The target is a DUF5659 domain-containing protein from Chlamydiia.

Target sequence: MKNDFKIIISSDLDYEDLCAEIYFDNQFVAILTQEKGFENLLIEIYPPENKKSWLFKFSEFENILKKAKEKLWEMQKK

Starting antibody Fv, numbered sequentially along each chain: VH: EVQLVESGGGLIQPGGSLRLSCAASGFKLSSSRISWVRQAPGKGLEWVSVIYSSGGTLYADSVKGRFTISRDNSKNTLYLQMSSLRAEDTAVYYCARVHQPKLEYWGQGTMVTVSS VL: DIQMTQSPFTLSASVGDRVTITCRASQSIYGSLNWYQQKPGKAPKLLIYALFTLTSGVPSRFSGSESGTDFTLTISSLQPEDFATYYCQQRFIIPYTFGQGTKVEIK

Structure prediction before any mutation:
């Protein structure tokens, strides 16, 4: 097990703008969406398939949320 | 249980028109994004069109201006109105429901043959 | 539009073989890559989404990997039920685009 976060940028078919998807150990965790604009980002968080809840190091989760937001911002400029 | 059933395929001459239907059950079309995806005989998959839950639409360049996606929420049915049909439009047409982050449900497909 | 190029078009293999299928994107797709399996007369089935994530019920012999704009589907030990056509798909930018497909056949 790598205990590894990854960020995927995608077109979510329920939303017209780009989204940031967050994965942990190859499992879907959350999606950041911009339907109300970048200044009003929404996050939808999903439970793990093989556990009752996610268990993350606080600083790592905080950092991945910040990184996901930054990556979406970078994609807006392009 | 979620089901998608396509219908309306058949044989049509070039330049003709045809309307495909996709009957949905187990969920409301008004709350979901649905795509049309096609596959020419012996060829790969090609995305055709999407209608968003908001009602917005997008089309592949190969069909833009000729195909119109729509839905009737009272019948829970998705449509693809095809016009100015060409031989290269010959394919099995699937409707597919997306659930984040993946395409989850596909119909069985309906065959459209455009031939003289 | 983003072009997805698969290789090989056809692959002959025996049960127990390690099978590798490659897909190349014409530009960066930021990890938004899916793999589908399709058997004759059936609709496609999603195997892997977001490069690495197996759909529920998909055996662990299937895996995905990436190197730049090259993406790989691996079947570690081919089983009789794995003879099918496999497609990659990008979902970074609408319209979503698929590779041409790789048919895995019995040797």

Nothing here has been tested at the bench: the structures and all effects on binding are computed predictions.

## Mutant 1: light 30 and 32

Should we keep or toss light Y30→S with light S32→A? Keep them, since predicted binding improves.

Both sit in CDR-L1. Light S30 still touches target I9 and M75 and, like the tyrosine, hydrogen-bonds to the I9 backbone, so the large ring seems unnecessary. Light A32 rests against target S10 as the serine does. Neither edit can take sole credit, and this mutant becomes the working design.

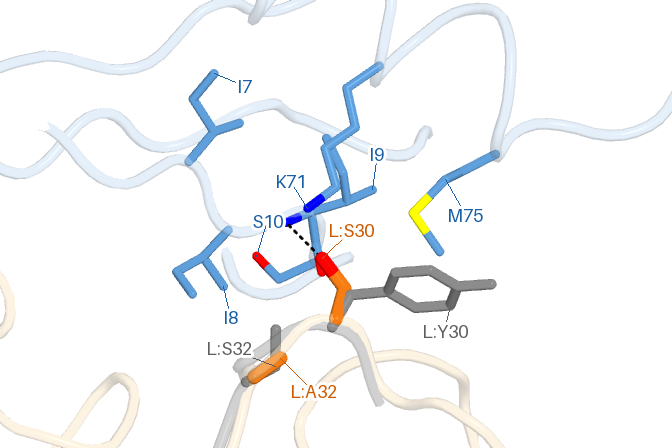
Light Y30→S and S32→A beside target I9, S10 and M75, with old side chains gray, new ones orange and target residues blue. The close-ups each come from a single predicted structure, whose polar contacts are dashed; the text counts only contacts that most of the models share.

## Mutant 2: heavy 33 and 101, light 31

Do heavy R33→F, heavy P101→V and light G31→D make the association less stable? Yes, the modelled association loses stability.

In CDR-H1, phenylalanine trades the arginine's salt bridge to target D12 for contact with L13. In CDR-H3, valine keeps target F28 but lacks the proline's contact with Y46. Light D31 sets a charge against nonpolar target I8, a plausible cost. The working design stands.

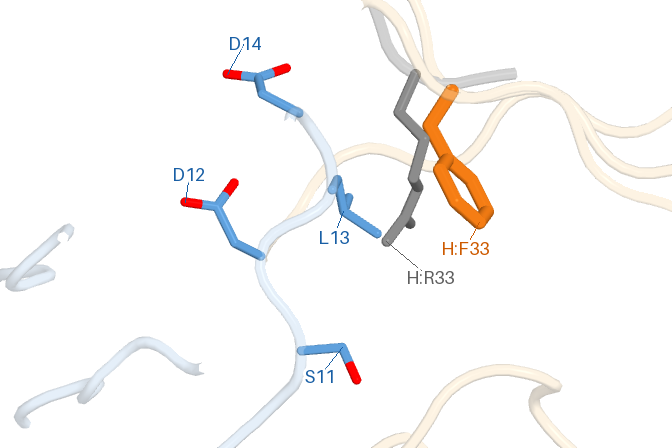
Heavy R33→F beside target D12, L13 and D14.

## Mutant 3: heavy 53, light 53

What's the verdict on heavy S53→K with light T53→A? Neutral, with predicted binding about unchanged.

The lysine in CDR-H2 lies against target D14 instead of hydrogen-bonding to its backbone. The alanine in CDR-L2 exchanges a hydrogen bond and packing at target N26 for contact with Y23. New packing may offset the lost bonds, but neither edit is kept.

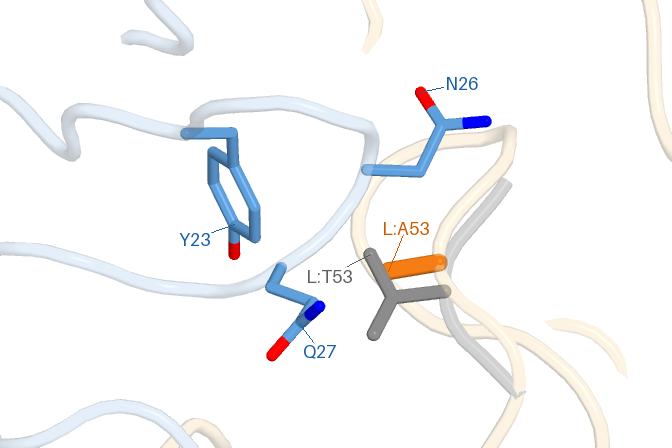
Light T53→A near target Y23 and N26.

## Mutant 4: heavy 33, light 29 and 94

Is the mutant with heavy R33→I, light I29→K and light I94→T a downgrade from the working design? No, it is predicted to be a lateral move.

Heavy I33 gives up the salt bridge to target D12 and meets L13, suggesting that this bridge is replaceable. Light K29 reaches the backbone of target M75 and K77, but neighbouring light S30 lets go of target I9. Light 94 only grazes target S11 either way. Nothing is carried forward.

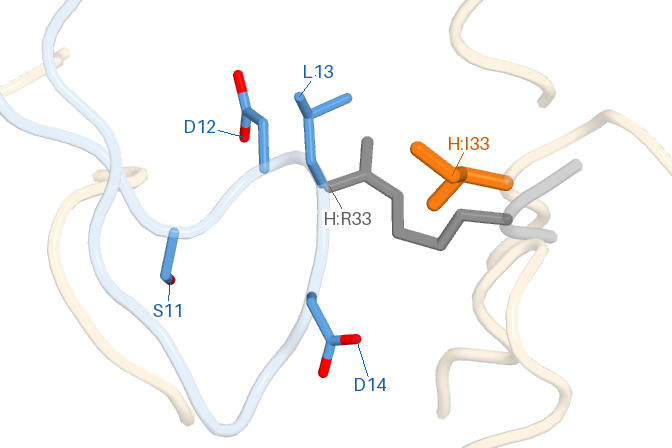
Heavy R33→I alongside target S11 through D14.

## Mutant 5: light 49, 92 and 93

Would light Y49→W, F92→Q and I93→T make binding weaker or stronger? Much weaker, according to the prediction.

In CDR-L3, light Q92 preserves the hydrogen bonds to target S11 and adds one to the I9 backbone, yet loses the ring's packing against I9 and M75. A polar amide probably suits that greasy patch poorly. Framework residue light W49 also switches from packing against target Y23 to hydrogen-bonding with it and touching L13, while light 93 stays peripheral. All three edits are dropped.

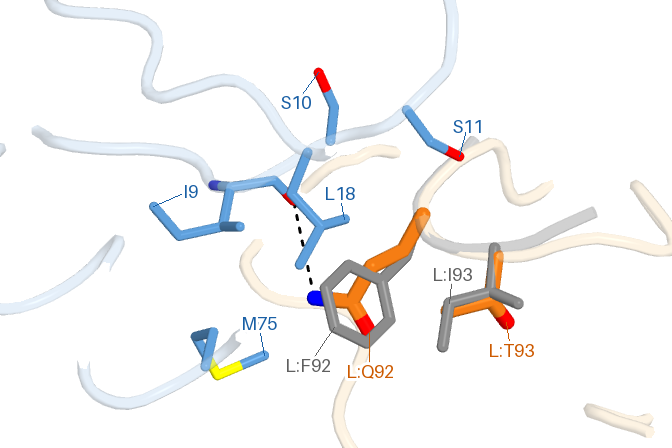
Light F92→Q and I93→T near target I9, S11, L18 and M75.

## Mutant 6: heavy 33, 53 and 102

What do heavy R33→G, S53→A and K102→L do to the strength of the complex? They are predicted to strengthen it.

The salt bridges from heavy R33 to target D12, and from heavy K102 to target D12 and E21, disappear. In return, heavy A53 shifts its backbone hydrogen bond from target D14 to L13, heavy V50 meets that same leucine, heavy S54 bonds to target E16, and heavy R97 forms a salt bridge with target D14. Removing bulk may let this target loop settle against the heavy chain. This is the new working design.

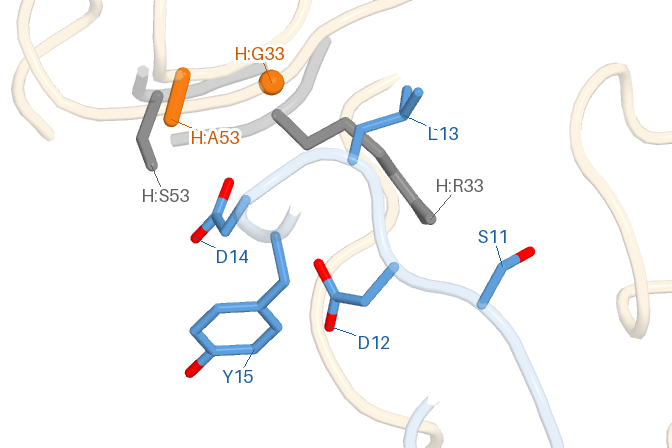
Heavy R33→G and S53→A beside target S11 through Y15.

## Mutant 7: heavy 33 and 97, light 91

Are heavy G33→H, heavy R97→S and light R91→G edits to keep or toss? Toss them, as predicted binding is far worse.

In the working design, heavy G33 and R97 hold target D14, and the backbone of light R91 bonds to target S11. Serine cannot supply the arginine's salt bridge, and glycine may loosen CDR-L3. However, the mutant cannot be placed reliably on the target, so these explanations are guesses.

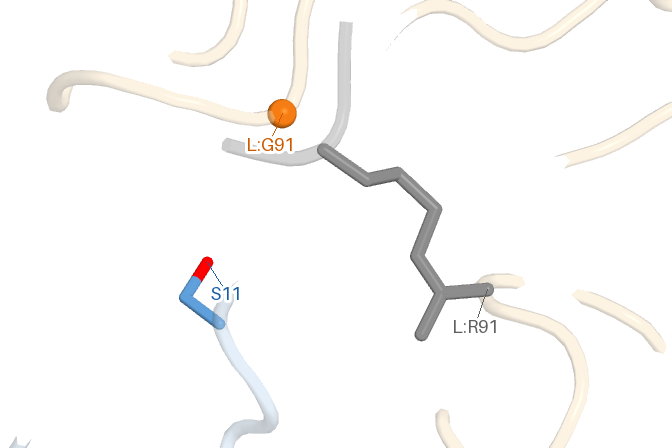
Light R91→G near target S11, overlaid on the working design's pose.

## Mutant 8: heavy 33, light 52

Does pairing heavy G33→K with light F52→Y destabilize the association? Yes, the computed association is far less stable.

The lysine hydrogen-bonds to the backbone of target S11, D12 and L13, but heavy V50 and Y52 lose their packing against that leucine, and heavy A53 loses its backbone bond to it. The added bulk seems to displace the loop. Light Y52 retains target K6 and adds N26. Neither edit stays.

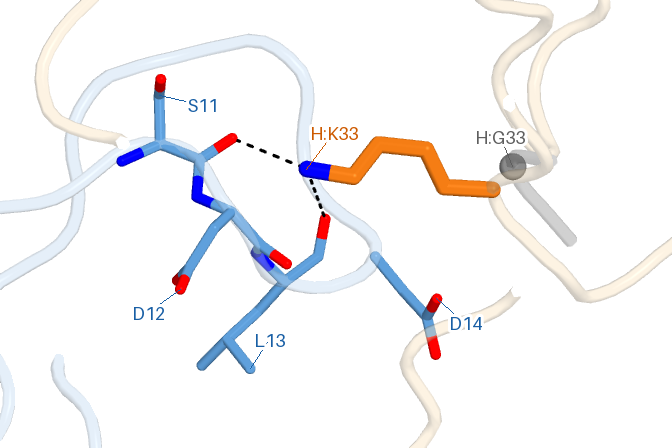
Heavy G33→K with target S11, D12, L13 and D14.

## Mutant 9: heavy 33, light 96

What's the verdict when heavy G33→K comes with light Y96→K? Unfavourable, with weaker binding expected.

Light K96 swaps the tyrosine's hydrogen bond and packing at target S11 for a salt bridge with D12. Heavy K33 again bonds to the loop's backbone, and heavy V50, Y52 and A53 lose the same contacts with target L13. The repetition points toward the shared lysine, though it is never tested alone. The working design is unchanged.

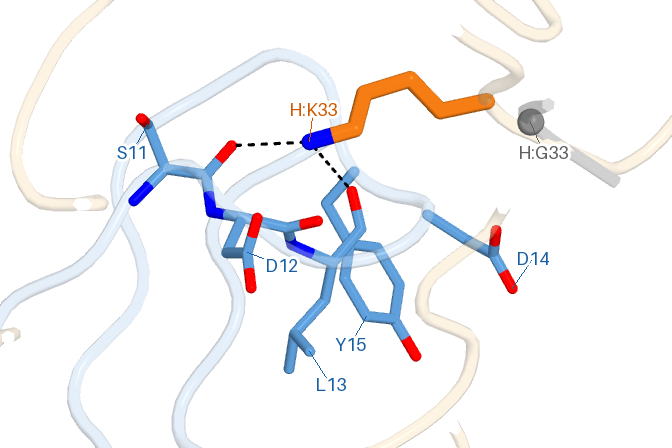
Heavy G33→K against target S11 through Y15.

## Mutant 10: heavy 33 and 34, light 53

Should heavy G33→A, heavy I34→M and light T53→A count as a downgrade? Yes, predicted binding falls.

Heavy A33 touches target L13, while heavy A53 loses its backbone bond there and heavy R97 loses its bridge to target D14. Even a methyl group may disturb the fit. Heavy M34 makes no lasting contact, and light A53 loses the bond to target N26, as it does in neutral mutant 3. These edits are set aside.

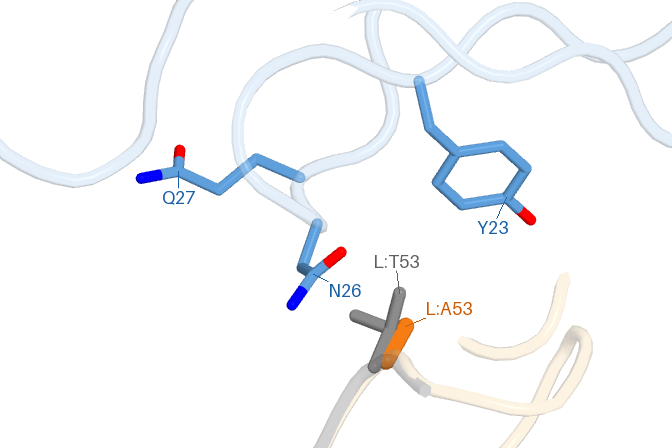
Light T53→A beside target Y23, N26 and Q27.

## Mutant 11: heavy 35, light 50 and 92

Would a mutant with heavy S35→G, light A50→V and light F92→M bind more weakly or more strongly? Probably neither, as the predictions are roughly equal.

Light M92 loses target L18 but keeps I9, M75 and the bonds to S11, so another hydrophobic side chain appears tolerable. Light V50 adds target I8 to its contact with Y23, and heavy 35 remains marginal. Contacts elsewhere come and go, and we stay with the working design.

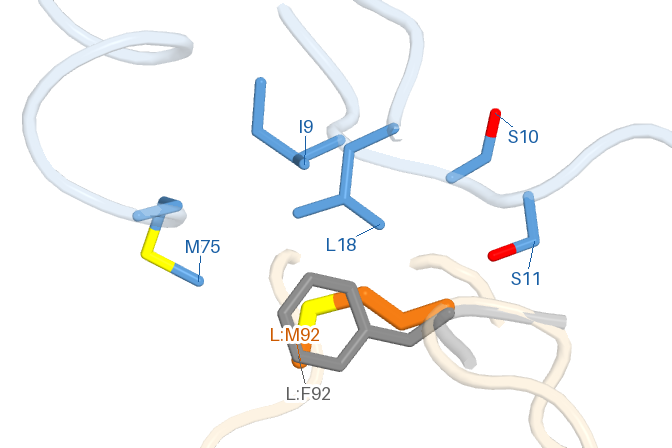
Light F92→M among target I9, S11, L18 and M75.

## Mutant 12: heavy 97, light 56 and 94

How do heavy R97→Q, light S56→T and light I94→V affect the strength of the complex? They weaken the modelled complex greatly.

Uncharged heavy Q97 loses the salt bridge to target D14, and nearby heavy H99 loses its hydrogen bond to target D12. The shorter light V94 only skims target S11 and L13, where isoleucine packs, and light T56 hardly reaches target E49. Both chains seem to loosen their hold on one loop, and the edits are discarded.

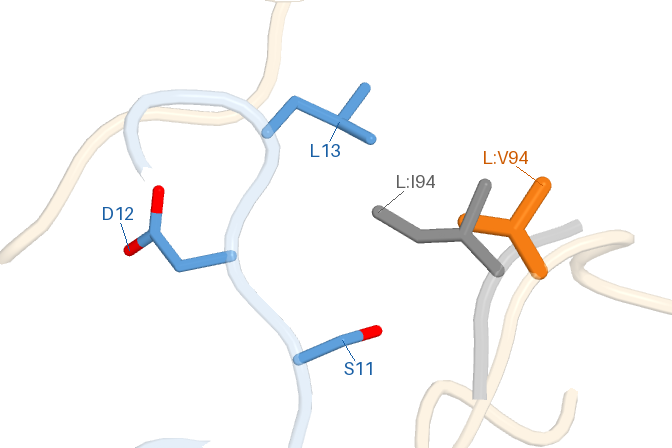
Light I94→V near target S11, D12 and L13.

## Mutant 13: heavy 50, light 92

Do we keep or toss heavy V50→F with light F92→S? Toss them, because computed binding worsens.

Heavy 50 contacts target L13 with either side chain. Light S92 retains its backbone bonds to target S11 but loses I9, L18 and M75. Together with mutants 5 and 11, this suggests that light 92 needs nonpolar bulk.

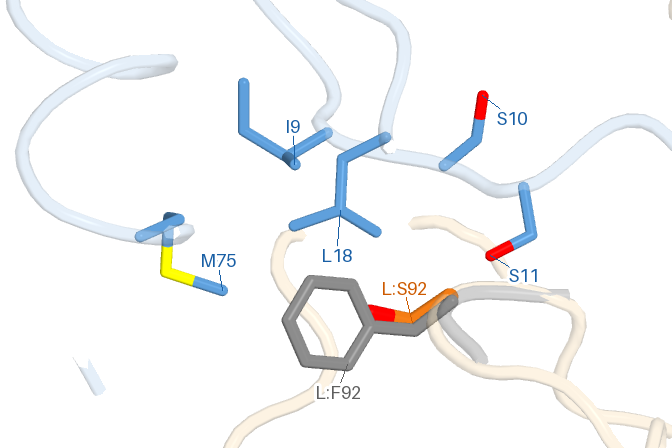
Light F92→S facing target I9, S11, L18 and M75.

## Mutant 14: heavy 35 and 97, light 94

What's the verdict on heavy S35→T, heavy R97→H and light I94→V? Unfavourable, with weaker predicted binding.

Histidine, shorter than arginine and mostly uncharged, scarcely reaches target D14. Light V94 again withdraws from target S11 and L13, while heavy 35 stays at the fringe. Because this mutant and mutant 12 both alter heavy 97 and light 94, the two effects cannot be separated. None of the edits is adopted.

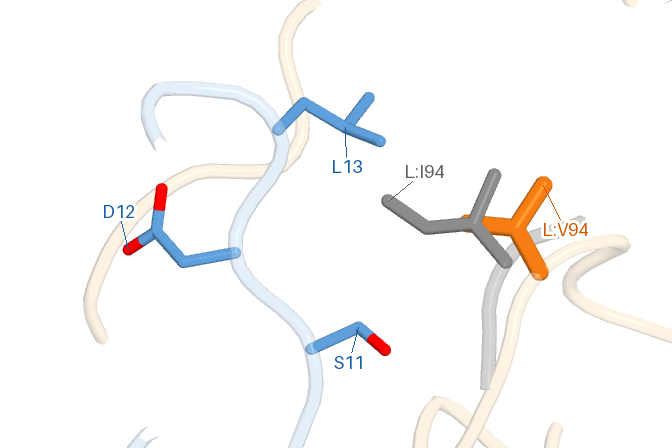
Light I94→V beside target S11 through L13.

## Mutant 15: heavy 53 and 99, light 32

Do heavy A53→R, heavy H99→K and light A32→S make the association less stable? No, it is predicted to become more stable.

In CDR-H3, heavy K99 replaces the histidine's hydrogen bonds to target D12 and D14 with salt bridges. Heavy R53 moves its backbone bond from target L13 to D14, hydrogen-bonds to Y15 and forms a salt bridge with E35. Both positive charges plausibly suit this acidic surface. Light S32 restores the starting residue and still touches target S10. All three edits are kept.

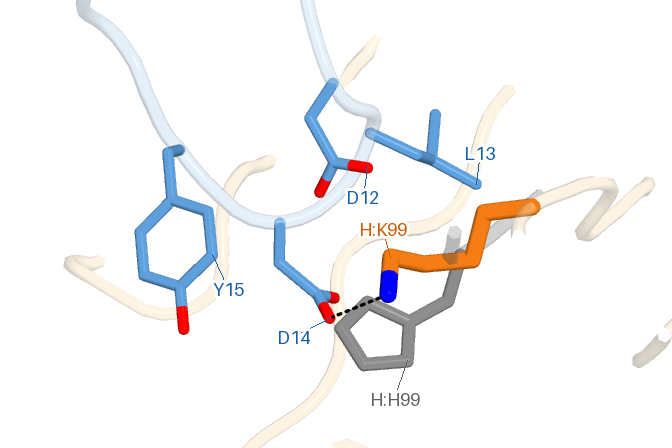
Heavy H99→K beside target D12, L13, D14 and Y15.

## What this target wants

Mutant 15 is the best design overall, with far better predicted binding than the start and a confidently modelled interface. It carries light Y30→S and heavy R33→G, S53→R, H99→K and K102→L.

Final sequence: VH: EVQLVESGGGLIQPGGSLRLSCAASGFKLSSSGISWVRQAPGKGLEWVSVIYRSGGTLYADSVKGRFTISRDNSKNTLYLQMSSLRAEDTAVYYCARVKQPLLEYWGQGTMVTVSS VL: DIQMTQSPFTLSASVGDRVTITCRASQSISGSLNWYQQKPGKAPKLLIYALFTLTSGVPSRFSGSESGTDFTLTISSLQPEDFATYYCQQRFIIPYTFGQGTKVEIK

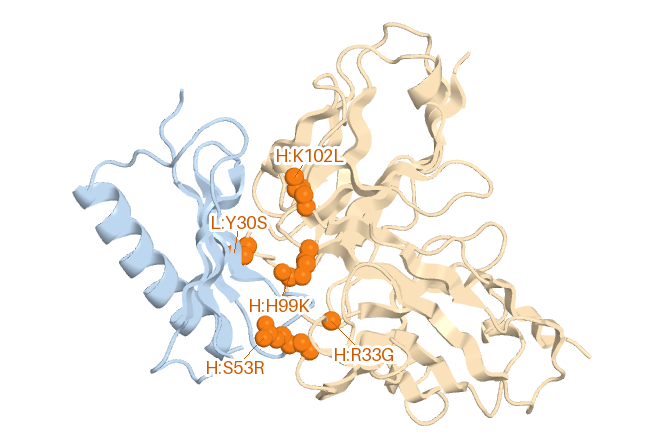
The whole final complex, with the target pale blue, the binder pale orange and side chains that differ from the start as orange spheres.

Since the edits always come in groups, preferences at single positions are inferences. The predictions favour a binder that grips the target's acidic loop from S11 to E16 with well-placed positive charges: heavy R97 at target D14, heavy K99 at target D12 and D14, and heavy R53 reaching out to target E35. Heavy Y52 lies along the loop, heavy S54 bonds to target E16, and glycine at heavy 33 appears to leave the loop room.

On the light chain, they favour a sizeable hydrophobic residue at 92, phenylalanine or methionine, against target I9 and M75. Light R91, F92 and Y96 anchor target S11 through hydrogen bonds involving backbone, and serine suffices at light 30.

They disfavour polar residues at light 92, replacing heavy R97 while shortening light I94, and restoring a side chain at heavy 33. Positive charge alone is not enough: lysines at heavy 33 and light 96 together add polar contacts yet lower predicted binding, so charge seems to help only where it fits.